Q: The target is a zinc peptidase from Bacillota, possibly just one domain of it: MKELIHQLVRKYRTNCPFDIAKALGIHIRYCDLGSTTKGLYYHKLRRRFIVIHNGLTPEWERFVCAHELGHDRLHKGISRFFMEEHSYFSSGKFEQQANRFAVLLLSAGNPPLADETLDHYLPRIGLPKETALFFDHKTEQ

The starting minibinder is: NDDEDEIFEEAIELFAKFLKLSSKAKSKKDRRKAMRKAFKEFFEFFAELDDDDDDDLYIYFFFFEQ

The two are predicted to dock like this:
Amino acid sequence: MKELIHQLVRKYRTNCPFDIAKALGIHIRYCDLGSTTKGLYYHKLRRRFIVIHNGLTPEWERFVCAHELGHDRLHKGISRFFMEEHSYFSSGKFEQQANRFAVLLLSAGNPPLADETLDHYLPRIGLPKETALFFDHKTEQ
Amino acid sequence: NDDEDEIFEEAIELFAKFLKLSSKAKSKKDRRKAMRKAFKEFFEFFAELDDDDDDDLYIYFFFFEQ
Repeated sequence: MKELIHQLVRKYRTNCPFDIAKALGIHIRYCDLGSTTKGLYYHKLRRRFIVIHNGLTPEWERFVCAHELGHDRLHKGISRFFMEEHSYFSSGKFEQQANRFAVLLLSAGNPPLADETLDHYLPRIGLPKETALFFDHKTEQ
Repeated sequence: NDDEDEIFEEAIELFAKFLKLSSKAKSKKDRRKAMRKAFKEFFEFFAELDDDDDDDLYIYFFFFEQ
């Protein structure tokens, strides 16, 4: 996963998920997705969309955009999305990978300072505090 | 292009409508049932537009409950 992130950041010269998505030809839309859904990604007719809930903070918009971009990069054509319905209500493997993709992309080129806690790091790079759950010490693997 | 944009905007609005309805469900089981209905409606929308296209629909969601 780190190799994929490094290739994306080098190719597009940014870690901004909005800029990368636009460069990949992915359409970004904002819509009211209700109280439980923060975003979605879909692909049909050779078109790709990232839809972001319009009630989010800028920090959450960035994270959601990066998360859905992770599905485009990692989960394209792997399984029919209705083959395993459990993914909607579970923190399944695909969702864990998309969350890890997001934190790696958004932290790329701006690592934590020495002795910096996540409570200070996440606001500094513009990520929601709640995304601390997705920082994985095994990202070095 | 304008016609294609309108079609995809209609699809987003349709799916958002069902997502909003599903978020009102009182249990995880009821949300799952509502989401299955939302997926069915979304697929039927594209099936009416896409007679000979072999492209599968790929869709992923992000939920973050605290």

A: All structures and outcomes here come from a prediction model, not from measurement, and real binding may differ.

Q: The first variant has histidine in place of Phe63, in the binder's strand, where the starting pose is too uncertain to assign contacts. What's your best estimate: does it strengthen, weaken or preserve binding?

A: It changes little, by this estimate. The binder still has no reliable placement, and the start remains the running best.

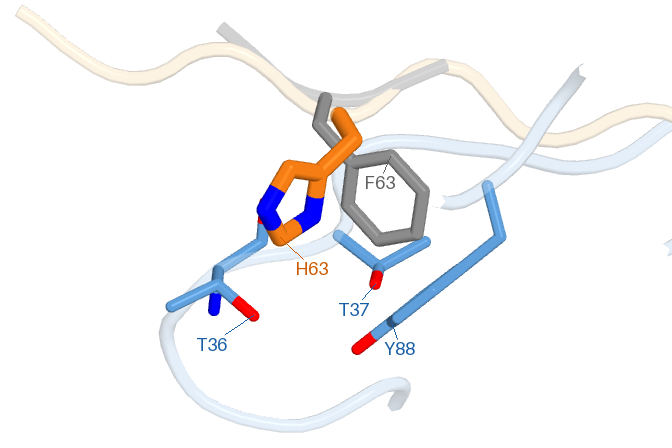
Histidine in place of binder Phe63, with the old side chain gray, the new one orange and target Thr36, Thr37 and Tyr88 blue. The close-ups each come from a single predicted structure, whose polar contacts are dashed; the text follows the consensus of the predictions, so the two can differ.

Q: Before I order valine in place of Phe61, another strand residue with no assignable contacts, does it hurt binding?

A: No, it's predicted to help greatly, and this becomes the running best. The binder now settles, with Val61 just grazing target Thr37, Gly39, Leu40 and Glu95. Probably the ring is too bulky here, while small, branched valine fits and favors a strand.

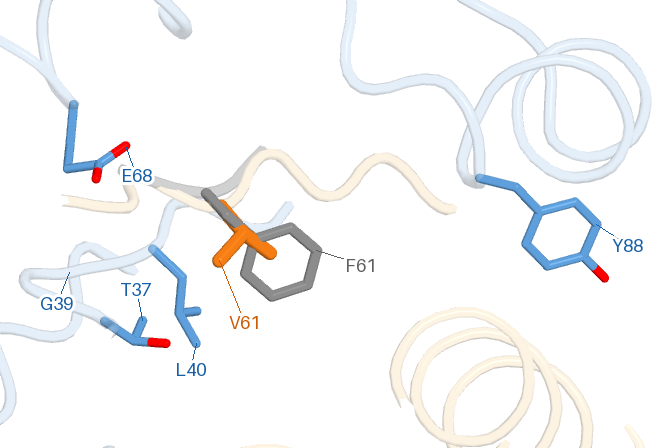
Valine in place of binder Phe61, with target Thr37, Gly39, Leu40, Glu68 and Tyr88.

Q: I'm worried serine in place of Glu44 might wreck binding, though this residue in the binder's second helix makes no lasting target contact. Should I be?

A: No, it seems to leave predicted binding alone. Serine doesn't engage the target either, which probably explains the indifference. The running best stands.

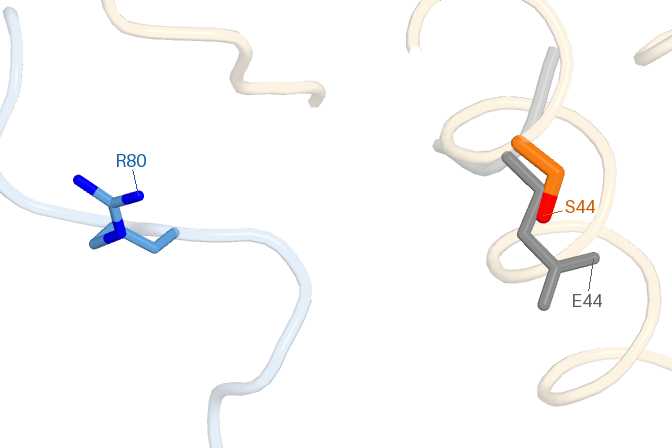
Serine in place of binder Glu44, with target Arg80.

Q: Next come methionine in place of Asp5, phenylalanine in place of Ile12 and histidine in place of Phe43. In the binder's first helix, Asp5 forms a salt bridge with target Arg47, and Ile12 rests against target Tyr42 and Val51. In its second, Phe43 meets target Arg80. Stronger, weaker or unchanged?

A: Much weaker, by this estimate, so all are dropped. Met5 trades the salt bridge for contact with target His27 and Phe49, Phe12 spreads to target Cys31, Leu33 and Leu40, and His43 loses touch. Lost charge pairing or crowding could be responsible, but no swap is isolated.

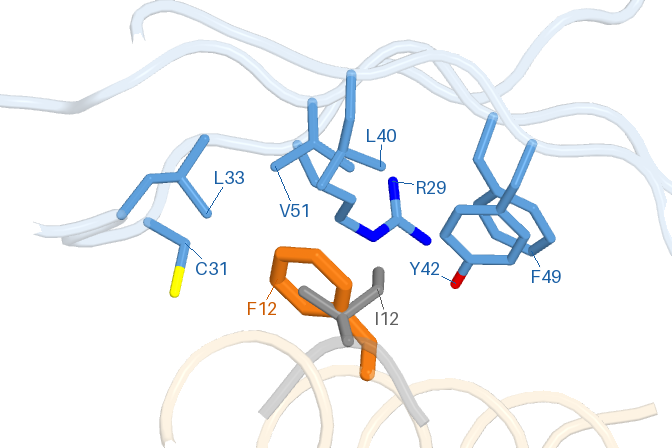
Phenylalanine in place of binder Ile12, with target Cys31, Leu33, Leu40, Tyr42 and Val51.

Q: Binder Ala16, in the first helix, lightly brushes target Cys31, Asp32 and Leu33. Before I order glycine in place of Ala16, does it hurt?

A: Yes, predicted binding suffers, and alanine stays. Glycine still skims target Asp32 and Leu33. Its flexibility may destabilize the helix, which could matter more than the small contact lost.

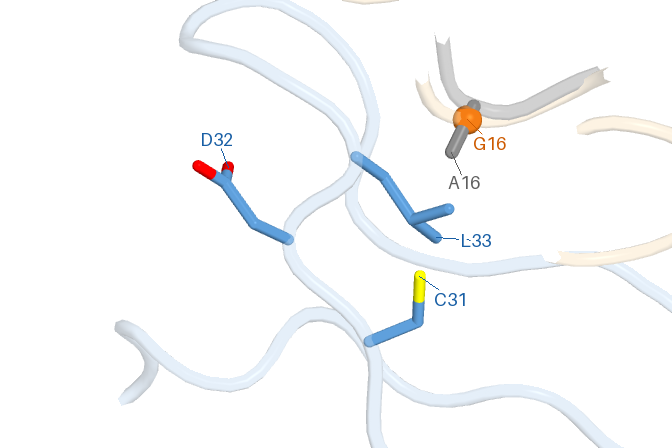
Glycine in place of binder Ala16, with target Cys31, Asp32 and Leu33.

Q: Should I worry about alanine in place of Asp5, glutamine in place of Tyr58 and aspartate in place of Phe64, together? Binder Asp5 pairs with target Arg47, strand residue Tyr58 lies against target His43, Gly77 and Ile78, and Phe64, just past the strand, meets target Lys38 and Trp60.

A: Yes, binding is predicted to worsen sharply, so the running best stands. Ala5 has no lasting contact. Gln58 hydrogen-bonds to target His43 and the His75 backbone, and Asp64 forms a salt bridge with target Lys38. The Arg47 pairing is missing again, but this variant can't assign blame.

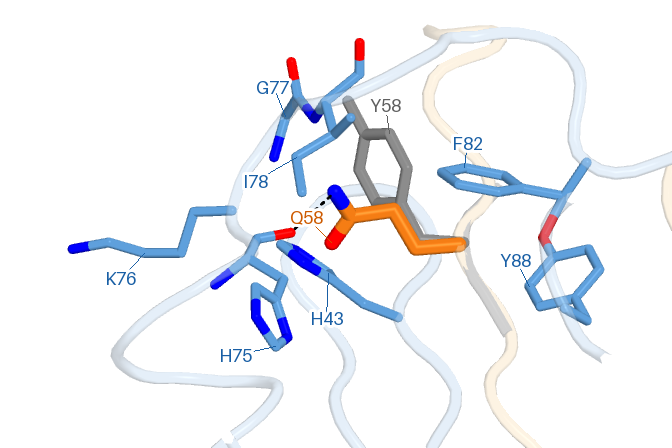
Glutamine in place of binder Tyr58, with target His43, His75, Lys76, Gly77 and Ile78.

Q: Besides meeting target Lys38 and Trp60, binder Phe64 bonds backbone to backbone with target Thr36. What's your estimate for tyrosine in place of Phe64?

A: It preserves binding, by this estimate, and isn't carried forward. Tyrosine lies along target Ser35 through Lys38 and keeps the backbone bond, which may matter more than the side chain.

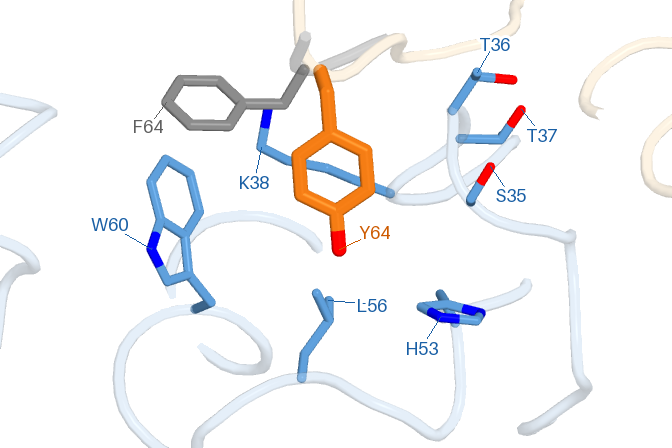
Tyrosine in place of binder Phe64, with target Ser35, Thr36, Thr37, Lys38 and Trp60.

Q: Binder Phe46, in the second helix, sits against target Tyr42 and Lys44. Before tyrosine in place of Phe46 goes on the order sheet, does it hurt?

A: Yes, predicted binding suffers badly, so phenylalanine stays. Tyr46 hydrogen-bonds to target Tyr42 but loses the snug ring contacts, and binder Phe8 loses its backbone bond to that same residue. The hydroxyl likely disrupts a close, nonpolar fit.

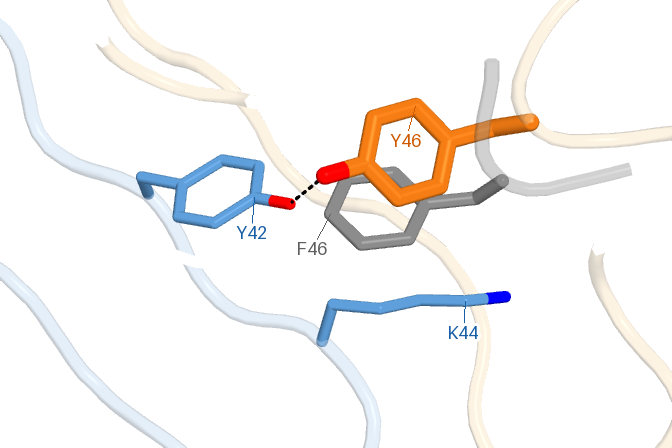
Tyrosine in place of binder Phe46, with target Tyr42 and Lys44.

Q: Binder Phe62, in the strand, pairs its backbone with target Lys38 and Gly39, and its ring nestles among target Lys38, Phe63, Val64 and His67. Might glutamine in place of Phe62 wreck binding?

A: Binding is predicted to worsen, so the swap is dropped. Glutamine keeps the backbone pairing and hydrogen-bonds to target His67, but leaves target Phe63 and Val64. That greasy pocket apparently prefers a hydrophobic ring.

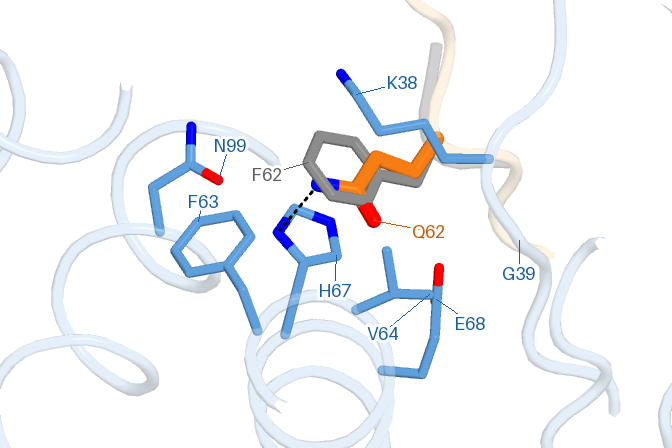
Glutamine in place of binder Phe62, with target Lys38, Gly39, Phe63, Val64 and His67.

Q: Now take threonine in place of Ser23, methionine in place of Phe42 and aspartate in place of Glu44. Binder Ser23, in the first helix, touches target Thr36. In the second, Phe42 touches target Tyr42, and Glu44 has no regular partner. Your estimate?

A: Weaker, by this estimate, and none is kept. The swapped positions keep the same partners, while binder Leu19 slips off target Leu33 and Thr37. The helices may shift, but the contacts don't identify which swap matters.

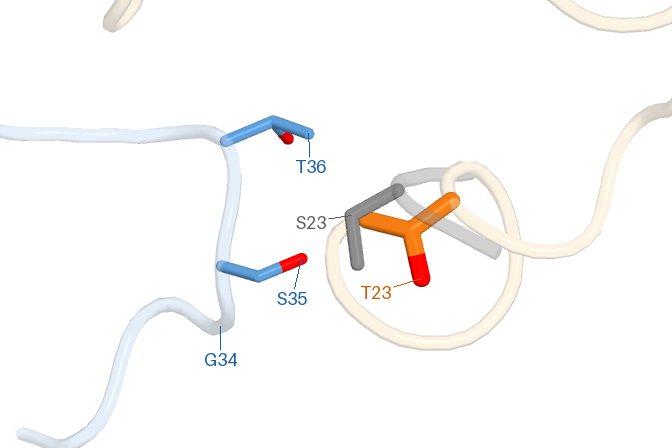
Threonine in place of binder Ser23, with target Gly34, Ser35 and Thr36.

Q: Binder Ile59, in the strand, leans on target Tyr42. Before I order tryptophan in place of Ile59, does it hurt?

A: Yes, predicted binding falls steeply, and isoleucine stays. Tryptophan keeps target Tyr42 and also reaches target Met83, Ser87 and Tyr88, so the loss isn't for want of contact. Its bulk may strain the fit around the strand.

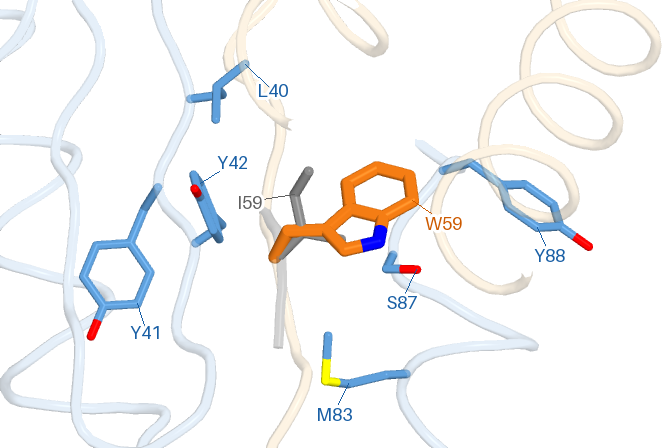
Tryptophan in place of binder Ile59, with target Tyr42, Met83, Ser87 and Tyr88.

Q: Should I worry about aspartate in place of Phe64 on its own? The binder's ring there meets target Lys38 and Trp60.

A: No, it seems to leave predicted binding alone, and the running best stands. Aspartate loses target Trp60, gains a salt bridge with target Lys38 and keeps the backbone bond to target Thr36. This suggests the earlier combination suffered through binder position 5 or 58, or both.

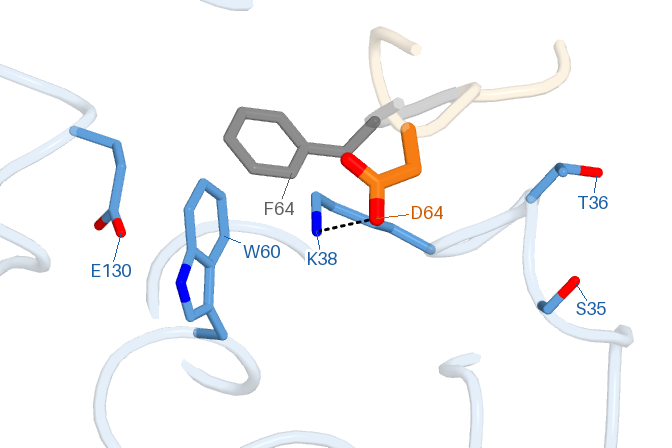
Aspartate in place of binder Phe64, with target Thr36, Lys38 and Trp60.

Q: Binder Phe8, in the first helix, lies among target Tyr42, Lys44, Arg47 and Phe49, with its backbone bonded to Tyr42. Does glutamine in place of Phe8 strengthen, weaken or preserve binding?

A: It strengthens it, by this estimate, giving a new running best. Gln8 hydrogen-bonds to target Tyr42 and the Lys44 backbone while still touching target Phe49. This partly polar site seems to suit an amide, which can satisfy groups a ring only covers.

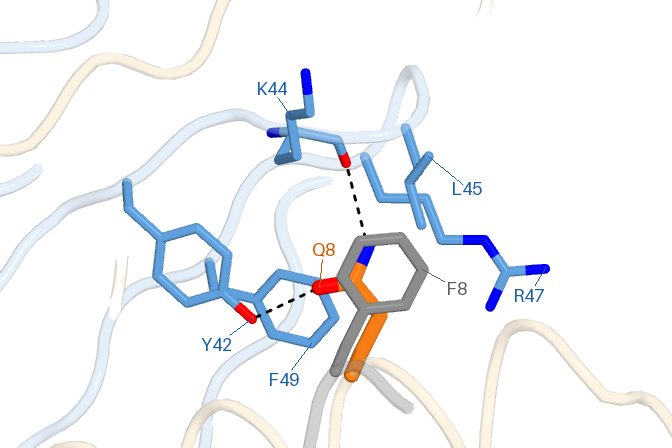
Glutamine in place of binder Phe8, with target Tyr42, Lys44, Arg47 and Phe49.

Q: Binder Lys20, in the first helix, runs along target Asp32, Leu33 and Gly34. Before I order glutamate in place of Lys20, does it hurt?

A: Yes, predicted binding suffers greatly, so it's dropped. Glu20 moves over to hydrogen-bond with target Ser35. Binder Gln8 loses its bond to target Lys44, and binder Glu9 its salt bridge to target Arg29. Repulsion from target Asp32 plausibly displaces the helix.

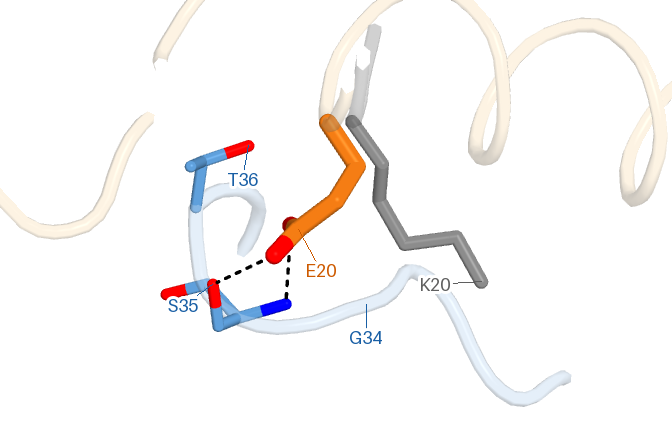
Glutamate in place of binder Lys20, with the old binder laid onto the new pose beside target Gly34, Ser35 and Thr36.

Q: Should I worry about combining arginine in place of Lys20, glutamate in place of Arg32 and glutamine in place of Phe63? Binder Lys20 follows target Asp32 through Gly34, Arg32 in the second helix touches target Phe89, and Phe63's backbone bonds to target Lys38.

A: No, this should enhance predicted binding, and all three enter the running best. Arg20 adds a hydrogen bond to the backbone of target Asp32, Glu32 only grazes target Phe89, and Gln63 adds a hydrogen bond to target Thr37. Either new bond could contribute, but the credit can't be divided.

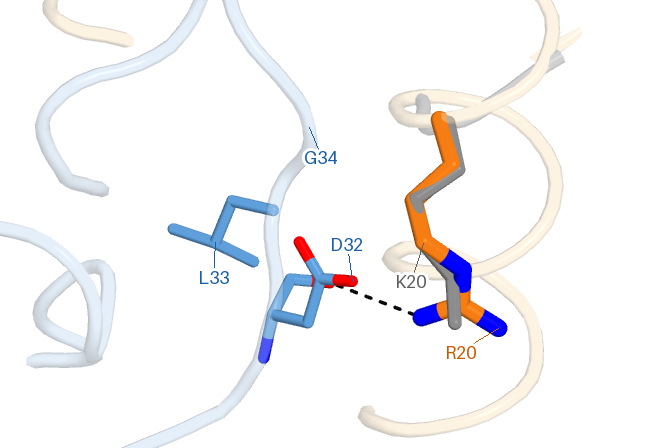
Arginine in place of binder Lys20, with target Asp32, Leu33 and Gly34.

Q: Binder Tyr60, in the strand, pairs its backbone with target Tyr41, contacts target His71, His75 and Ser79, and hydrogen-bonds to the His75 backbone. What's your estimate for isoleucine in place of Tyr60?

A: It weakens binding, by this estimate, so tyrosine stays. Isoleucine keeps the backbone pairing and touches target Tyr41 and His71, but loses His75 and Ser79. It probably lacks the reach and hydroxyl this site favors.

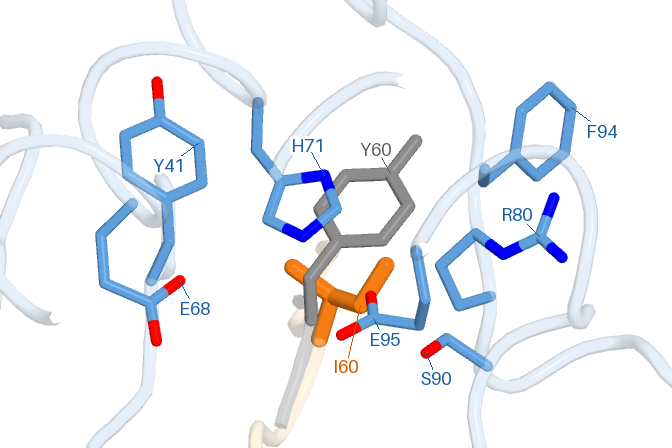
Isoleucine in place of binder Tyr60, with target Tyr41, Glu68 and His71.

Q: In this running best, binder Phe64 lies along target Ser35 through Lys38. Before I order aspartate in place of Phe64 here, does it hurt?

A: No, it's predicted to be essentially neutral, and isn't adopted. Aspartate again forms a salt bridge with target Lys38 and holds the backbone bond to target Thr36, perhaps offsetting the lost ring.

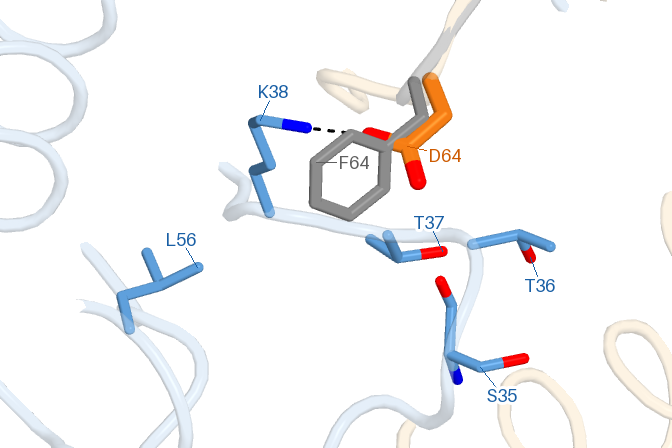
Aspartate in place of binder Phe64, with target Ser35, Thr36, Thr37 and Lys38.

Q: Might methionine in place of Phe15, lysine in place of Arg31 and glutamate in place of Tyr58 wreck binding? Binder Phe15, in the first helix, contacts target Leu40, and Arg31, in the second, skims target Thr36. Tyr58 pairs its backbone with target His43 and touches target Gly77 and Ser79.

A: No, they seem to leave predicted binding alone, and none is kept. Met15 only brushes target Leu40, and Lys31 hydrogen-bonds to target Thr36. Glu58 retains the backbone pairing and bonds to the backbone of target Gly77. Its ring may be dispensable, though gains and losses could cancel.

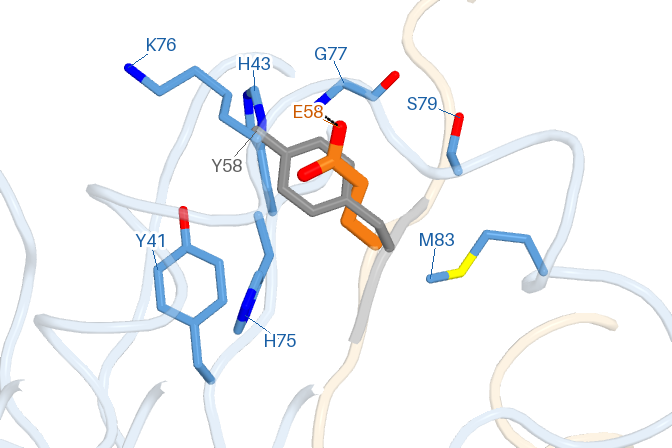
Glutamate in place of binder Tyr58, with target His43, Gly77 and Ser79.

Q: Which design is best overall?

A: The one carrying Gln8, Arg20, Glu32, Val61 and Gln63, with a confidently modelled interface and far better predicted binding than the start: NDDEDEIQEEAIELFAKFLRLSSKAKSKKDREKAMRKAFKEFFEFFAELDDDDDDDLYIYVFQFEQ

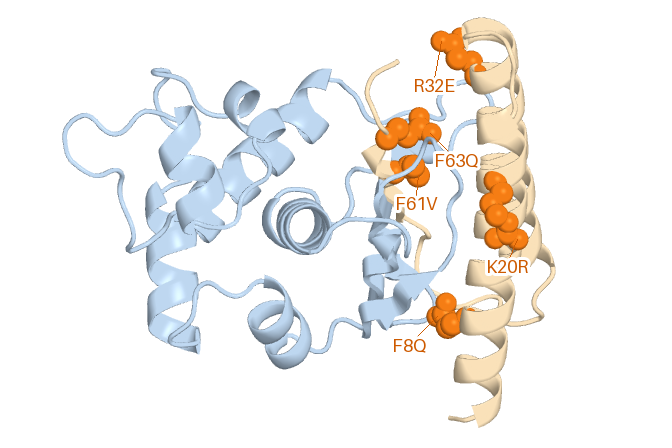
The whole final complex, with the target pale blue, the binder pale orange and side chains that differ from the start as orange spheres.

Q: What does this target want from a binder?

A: The predictions favor a strand, binder positions 58 to 63, whose backbone pairs with target Lys38 through His43. Along it, they favor compact, branched side chains at 59 and 61, tyrosine at 60 reaching target His75, and phenylalanine at 62 against target Phe63 and Val64. Binder position 64 tolerates a ring or an acid.

On the binder's helices, they favor glutamine at 8 and phenylalanine at 46 around target Tyr42 and Lys44, alanine at 16, and a positive side chain at 20 beside target Asp32. Binder Asp5, paired with target Arg47, looks worth keeping, though it is never changed alone.

They disfavor large rings at binder positions 59 and 61, glycine at 16, an acid at 20, a hydroxyl on the ring at 46, and giving up the rings at 60 or 62. Extra contacts alone don't ensure better predicted binding: a side chain has to suit its site without disturbing its neighbors.